Target, an exonuclease domain-containing protein from Sphingomonadaceae: MDYVTIDFEASCLPRHGRSFPIEVGIADAKGARSWLIRPLTDWRAWDWTREALDLHGISPEQLEQEGMPADRVFAELDRAVGGRRLVADSGIDAYWWDMLAKAAGRESARPIEHVSAVLDALAVTSEDIFAAQRHADRLCPARHRAANDALWLWTVLAKLEPRAGELPHPAYLPSLPNYEPRSMVLQNR

Starting binder, a nanobody (VHH): QLQLVESGGGLVQPGGSLRLSCEASGFTLFFRDMYWYRQAPGKQRELVAFIKSFRMMFYADSVKGRFTISRDNAKNTVYLQMNSLRPEDTAIYYCVTEDDGGPRITDYWGKGTPVTVSS

The two are predicted to dock like this:
């Protein structure tokens, strides 16, 4: 398909403080990939919340030790996406995407589309969407990290595409770069 | 234009249950991130739970296992089922969402529904 799904993890929600992106993940038919983002100097004094930490489990120490410079993250991600569209399931991801682009020295970056625009173009029913979500839950049980959430969204959209075959990714791929497996609570509880 | 209306609060004994509702008007909540916050008198607002547009749920440690967030898209409503209520759950509960898209984020808050847990 002509899009790549994207998801961010951040230090906090923007309404909770001065938020910055800490992890970005993408997924497509070939798999999922993520990057930990080494904080800019200014970001190190910004806000971290317990709620965000409880969700993603990424510590400041992990970012300093394992994070990749923001300009390299942006360049690798942009190259991997190529001429395709970026799709996210939250409007907040555009906020963090803009911050990453500016951290990489760019005035702007390609837009992120909300998944609703893709779903409107597919003309699917709410029942179809719920079935696709249940399908993705079975295939992608790991959540709350950027690659896992991007892969989950990709799997939903791949299920809804009018195609001869499905393009689901296996739940949790050991080939995810700079990513350790984490236990996740199932969303439907 | 965009409006969120909470209901279902009230007085309940410790150990009791309440179900809060947040009905949206002026938009469909189907593709919205929806949040529950609470604020006790003299304290800062705190996040209780949220559900992303496509199903990602978070619960504060203080409410895990007792509270459940859910949505009913046909009724354009988000729920917070609160079980095993404690006096420290006493607060005004708010339903919240943000406007989608772009580098600017605008939050929309309901007016709140009060919950009192007292014997």

The site includes target residues L13 to H16, a helical patch carrying E51 and L55, the stretch from D89 to Y95, and a region around H114, R143 and W152. All three CDRs and a few framework residues of the binder contact it. Numbering is sequential along each chain and follows no antibody scheme. All structures are predicted, and the binding outcomes are computed from them rather than measured. Each design is compared with the best so far, called the reference.

The first design carries F54→R in CDR2, where the phenylalanine rests against target W152. In the prediction, the mutant looks about as good as the starting binder, which remains the reference. R54 keeps the W152 contact and adds a salt bridge to target D149. Binder K52 loses its bridge to target D7, however, so gains and losses may cancel.

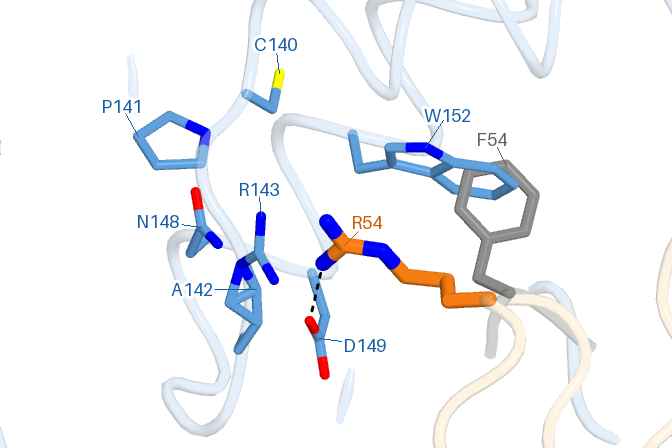
F54→R near target D149 and W152 (blue), with the old side chain (gray) overlaid on the pose of the new one (orange). Throughout, dashed lines are the polar contacts of just the one model drawn; only those that persist from model to model count as bonds in the text.

K52→Y replaces the CDR2 lysine that pairs with target D7 and D89. When it is introduced, the predicted complex is far weaker. No reliable pose emerges, plausibly because a bulky, neutral ring cannot compensate the two carboxylates.

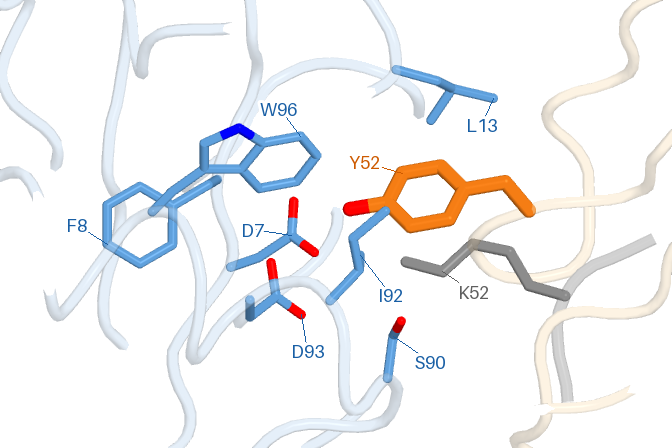
K52→Y with target D7, S90 and D93.

F54→W enlarges the binder ring that lies on target W152. Predicted affinity is essentially flat. The indole also reaches target R143 and D149, but the hydrogen bond from binder D33 to target S90 and the bridge from binder K52 to target D7 disappear, perhaps offsetting the added packing.

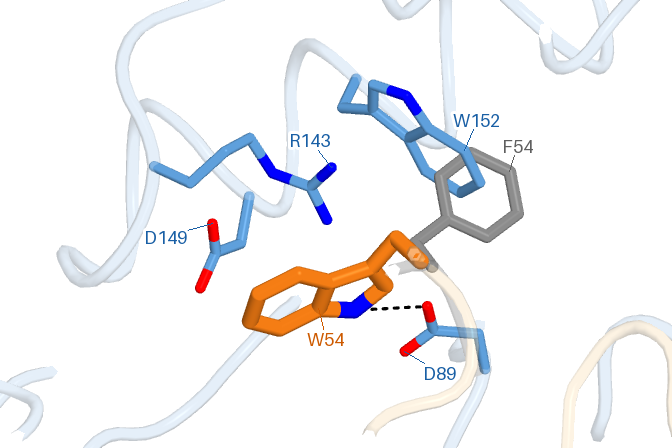
F54→W overlaid in the new pose, with target R143, D149 and W152.

In CDR3, D107→Y replaces an aspartate that lies against target R15 and forms a salt bridge with it. The substitution is strongly unfavorable for predicted binding. Tyrosine still touches R15 and hydrogen-bonds to its backbone, but binder E98 also loses its bridge to that arginine. These neutral contacts seem a poor exchange for charge pairing.

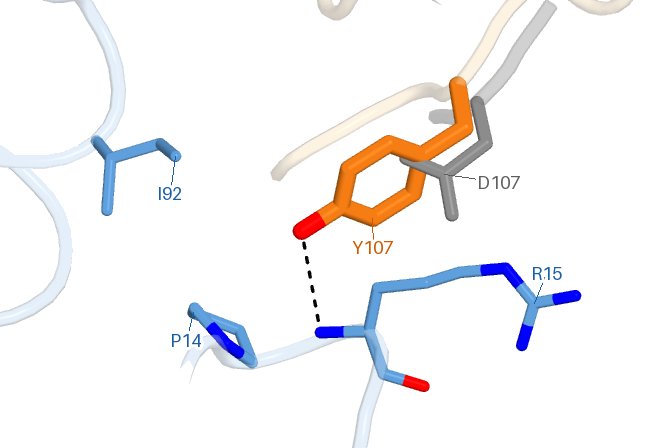
D107→Y with target P14, R15 and I92.

The binder is next changed by F58→I, at a CDR2 ring that contacts target E51. A large impairment of modelled binding follows. Isoleucine touches both target E51 and L55, while binder Y35, Y37 and M56 each lose packing. A branched side chain may seat the binder less well than a flat ring does.

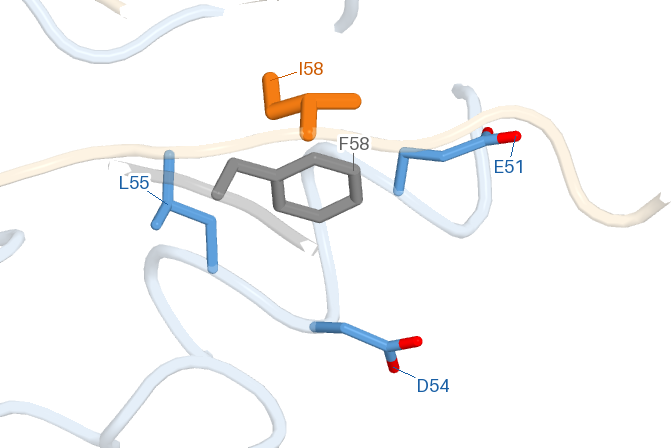
F58→I with target E51, D54 and L55.

E98→R reverses the charge of a CDR3 residue that pairs with target R15 and leans on target I92. With this substitution, the binder's predicted hold loosens sharply. Its placement becomes uncertain, and repulsion from R15 is a likely cause.

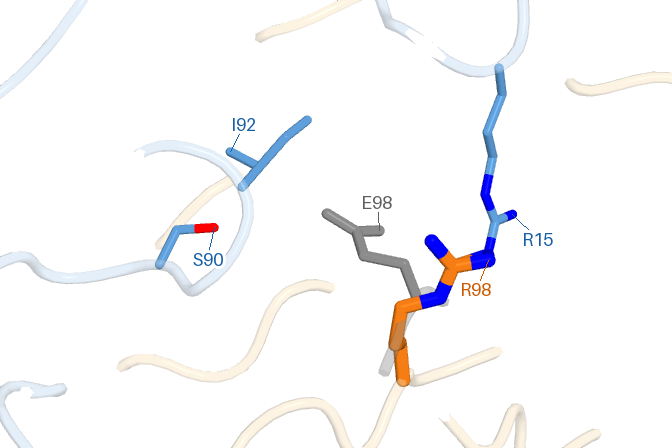
E98→R with target R15, S90 and I92.

F54→L puts a smaller, aliphatic side chain in place of the ring on target W152. The mutant looks like an improvement in the prediction and becomes the reference. Leucine settles against target Q133. It may fit this space more easily than the larger phenylalanine, tryptophan or arginine.

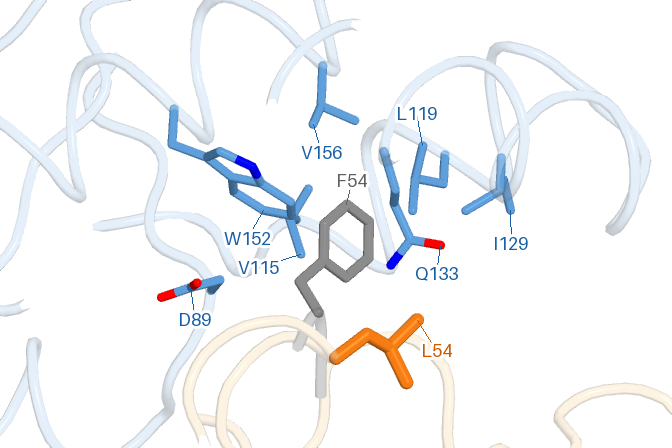
F54→L with target V115, L119, Q133 and W152.

On the L54 background, F30→Q replaces a CDR1 ring that contacts target I129. The modelled complex is about as tight as before, and the substitution is not kept. Glutamine only grazes target S126 and I129, which suggests that the ring's packing contributes little.

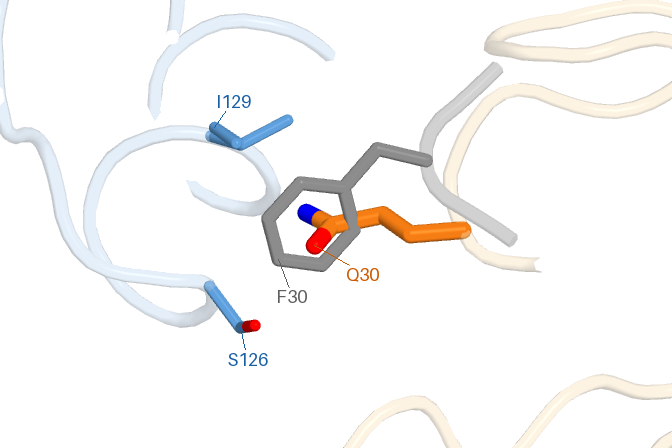
F30→Q with target S126 and I129.

Y35→N shortens a CDR1 side chain that sits against target L13 and R15. Predicted affinity drops steeply. Asparagine finds no consistent partner, the binder shifts, and its Y37 loses a hydrogen bond to target H16. The tyrosine at 35 probably helps to position the surrounding interface.

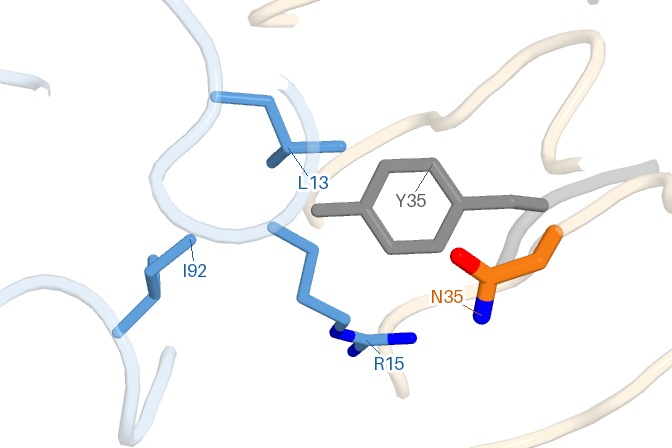
Y35→N with target L13, R15 and I92.

F30→R places a charge where the binder's phenylalanine meets target I129. The substitution is roughly neutral for predicted binding, and the reference stands. Arginine makes only marginal contact with I129, again suggesting a tolerant position.

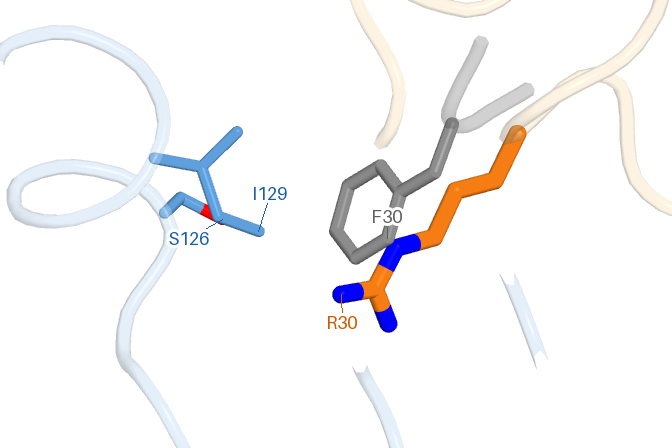
F30→R with target S126 and I129.

Y35→R exchanges the binder ring on target L13 and R15 for a long, basic side chain. The computed result is a severe impairment of binding. R35 lies close to the positive charge of R15, the pose moves, and binder Y37 loses its packing on R15 and its hydrogen bond to target H16. Repulsion may contribute, although the asparagine result suggests that losing the ring is costly in itself.

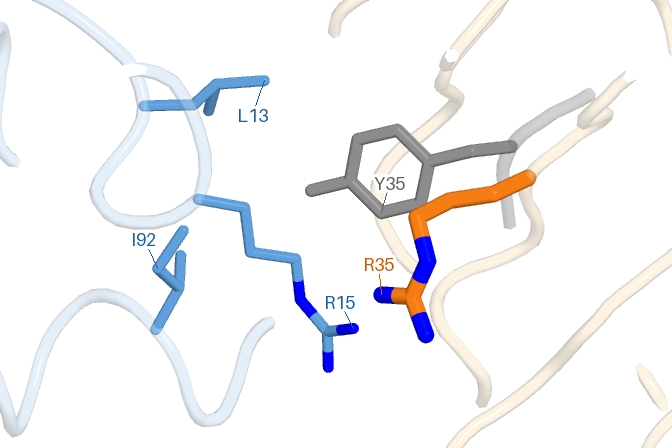
Y35→R with target L13, R15 and I92.

R55→N alters a CDR2 arginine that, in the reference, bridges to target D137 and hydrogen-bonds to the backbone of target C140. It also lies against target W152 and the like-charged R143. With asparagine, the predicted hold on the target loosens. N55 merely brushes target Q133, apparently lacking the reach and charge to maintain those interactions.

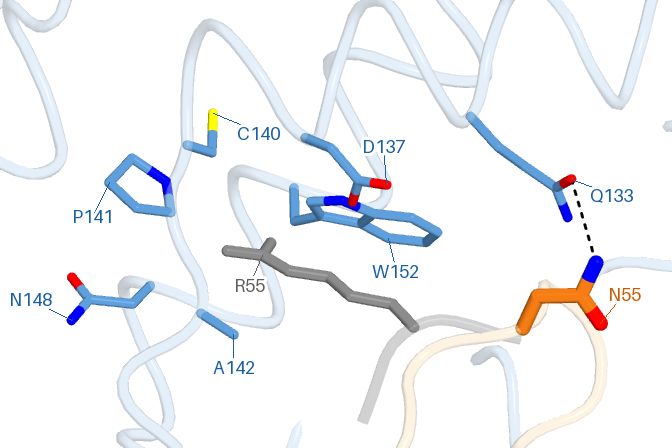
R55→N with target Q133, D137, C140 and W152.

D100→V replaces a CDR3 aspartate that touches target H114. By prediction the mutant is a step forward, and the reference now carries both L54 and V100. Valine packs against target G91 and I92, and binder R55 gains a salt bridge to target D149, although some packing is lost elsewhere. A small hydrophobic group probably suits the G91 and I92 surface better than a carboxylate.

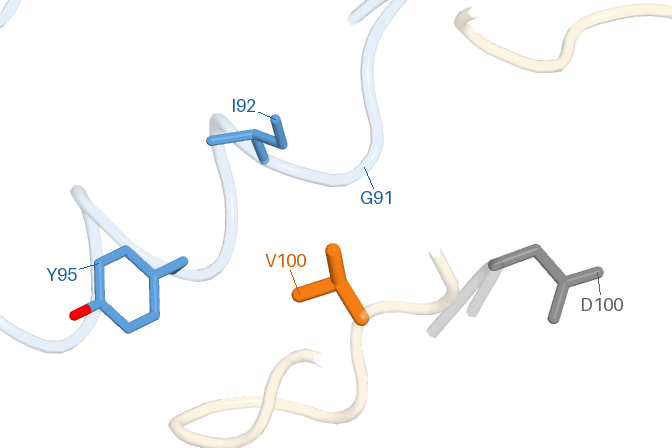
D100→V overlaid in the new pose, with target G91, I92 and Y95.

L54→F restores the starting residue where the binder's leucine now contacts target V115 and W152 and makes a backbone hydrogen bond to target Q133. When the ring returns, the predicted complex is weaker. Phenylalanine retains only W152, the pose shifts, and binder K52 loses its bridge to target D89. The apparent advantage of the smaller side chain thus persists alongside V100.

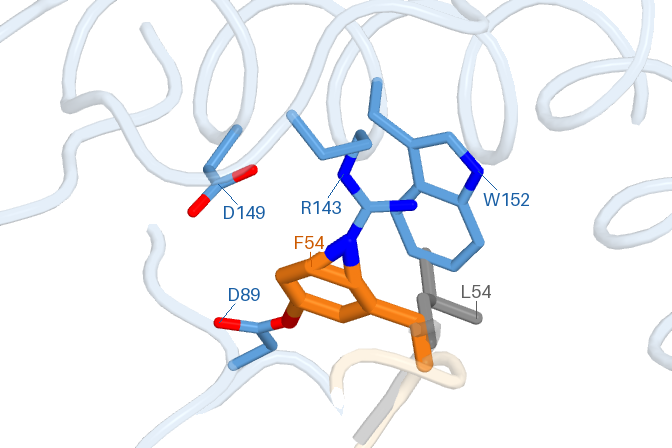
L54→F overlaid in the new pose, with target D89, R143 and W152.

I105→L moves the branch point of a CDR3 side chain resting on target P14 and Y95. Computed affinity goes down. Leucine keeps both partners, but the binder shifts and its V100 loses contact with target I92. Side-chain shape may matter here, though the local contacts do not explain the decline.

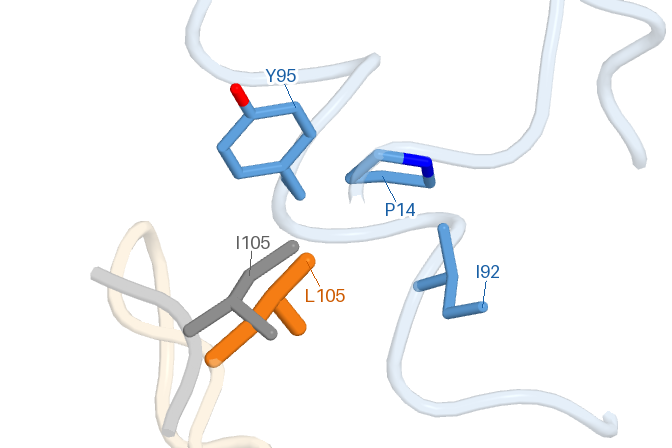
I105→L with target P14, I92 and Y95.

V96→E adds an acid at a CDR3 position in only glancing contact with target R15. The substitution is predicted to be highly unfavorable for binding. Glutamate does form a salt bridge with R15, but the pose changes and binder Y37, L54 and F58 each lose packing. Because binder E98 and D107 already pair with R15, another acid may gain too little to pay for the rearrangement.

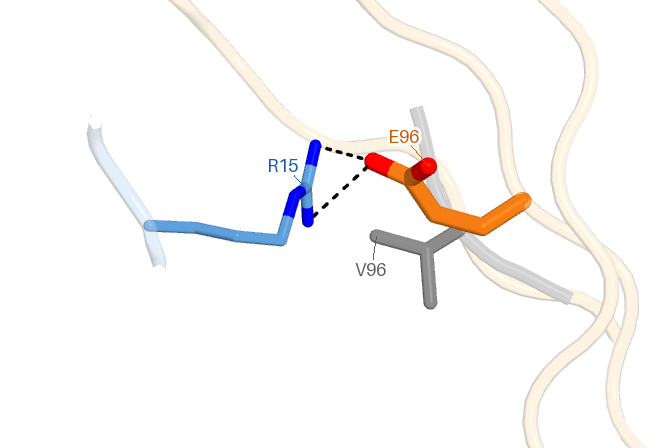
V96→E with target R15.

F58→Y adds a hydroxyl to the binder ring that lies on target E51 and L55. Predicted binding is enhanced, and this design becomes the reference. Tyrosine has the same partners and shows no new hydrogen bond, so the contacts leave the gain unexplained. Together with the isoleucine result, it suggests a preference for an aromatic ring here.

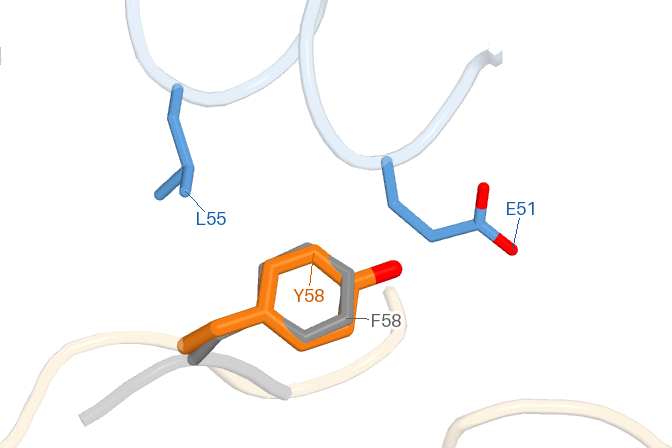
F58→Y with target E51 and L55.

The best design overall combines F54→L, D100→V and F58→Y. It is predicted to bind far better than the starting nanobody, and its interface is modelled with confidence.

Final binder: QLQLVESGGGLVQPGGSLRLSCEASGFTLFFRDMYWYRQAPGKQRELVAFIKSLRMMYYADSVKGRFTISRDNAKNTVYLQMNSLRPEDTAIYYCVTEDVGGPRITDYWGKGTPVTVSS

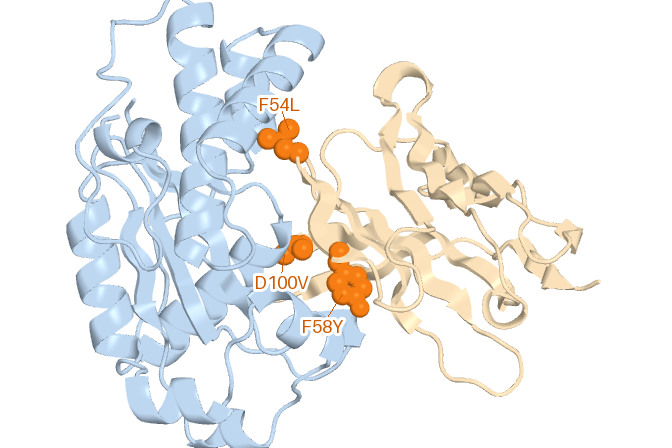
The final complex, with the target in pale blue, the binder in pale orange, and binder L54, Y58 and V100 as orange spheres.

Against this target, the predictions favor matched charges supported by closely fitted packing. Target R15 is best served by acids at binder positions 98 and 107 and a tyrosine at 35, with the untested binder Y37 also contacting it. The target's acids call for long, basic side chains: binder K52 for D7 and D89, and binder R55 for D137 and D149. Among the binder's packing residues, the favored choices are leucine at 54, an aromatic ring at 58 (preferably tyrosine), valine at 100 and isoleucine at 105. Position 30 accepts glutamine or arginine with little effect.

The predictions argue against removing or reversing the paired charges, giving up the rings at binder positions 35 and 58, returning to a bulkier residue at 54, or changing the branching at 105. They also disfavor an extra acid at 96, where a new salt bridge comes with a shifted pose and much weaker computed binding.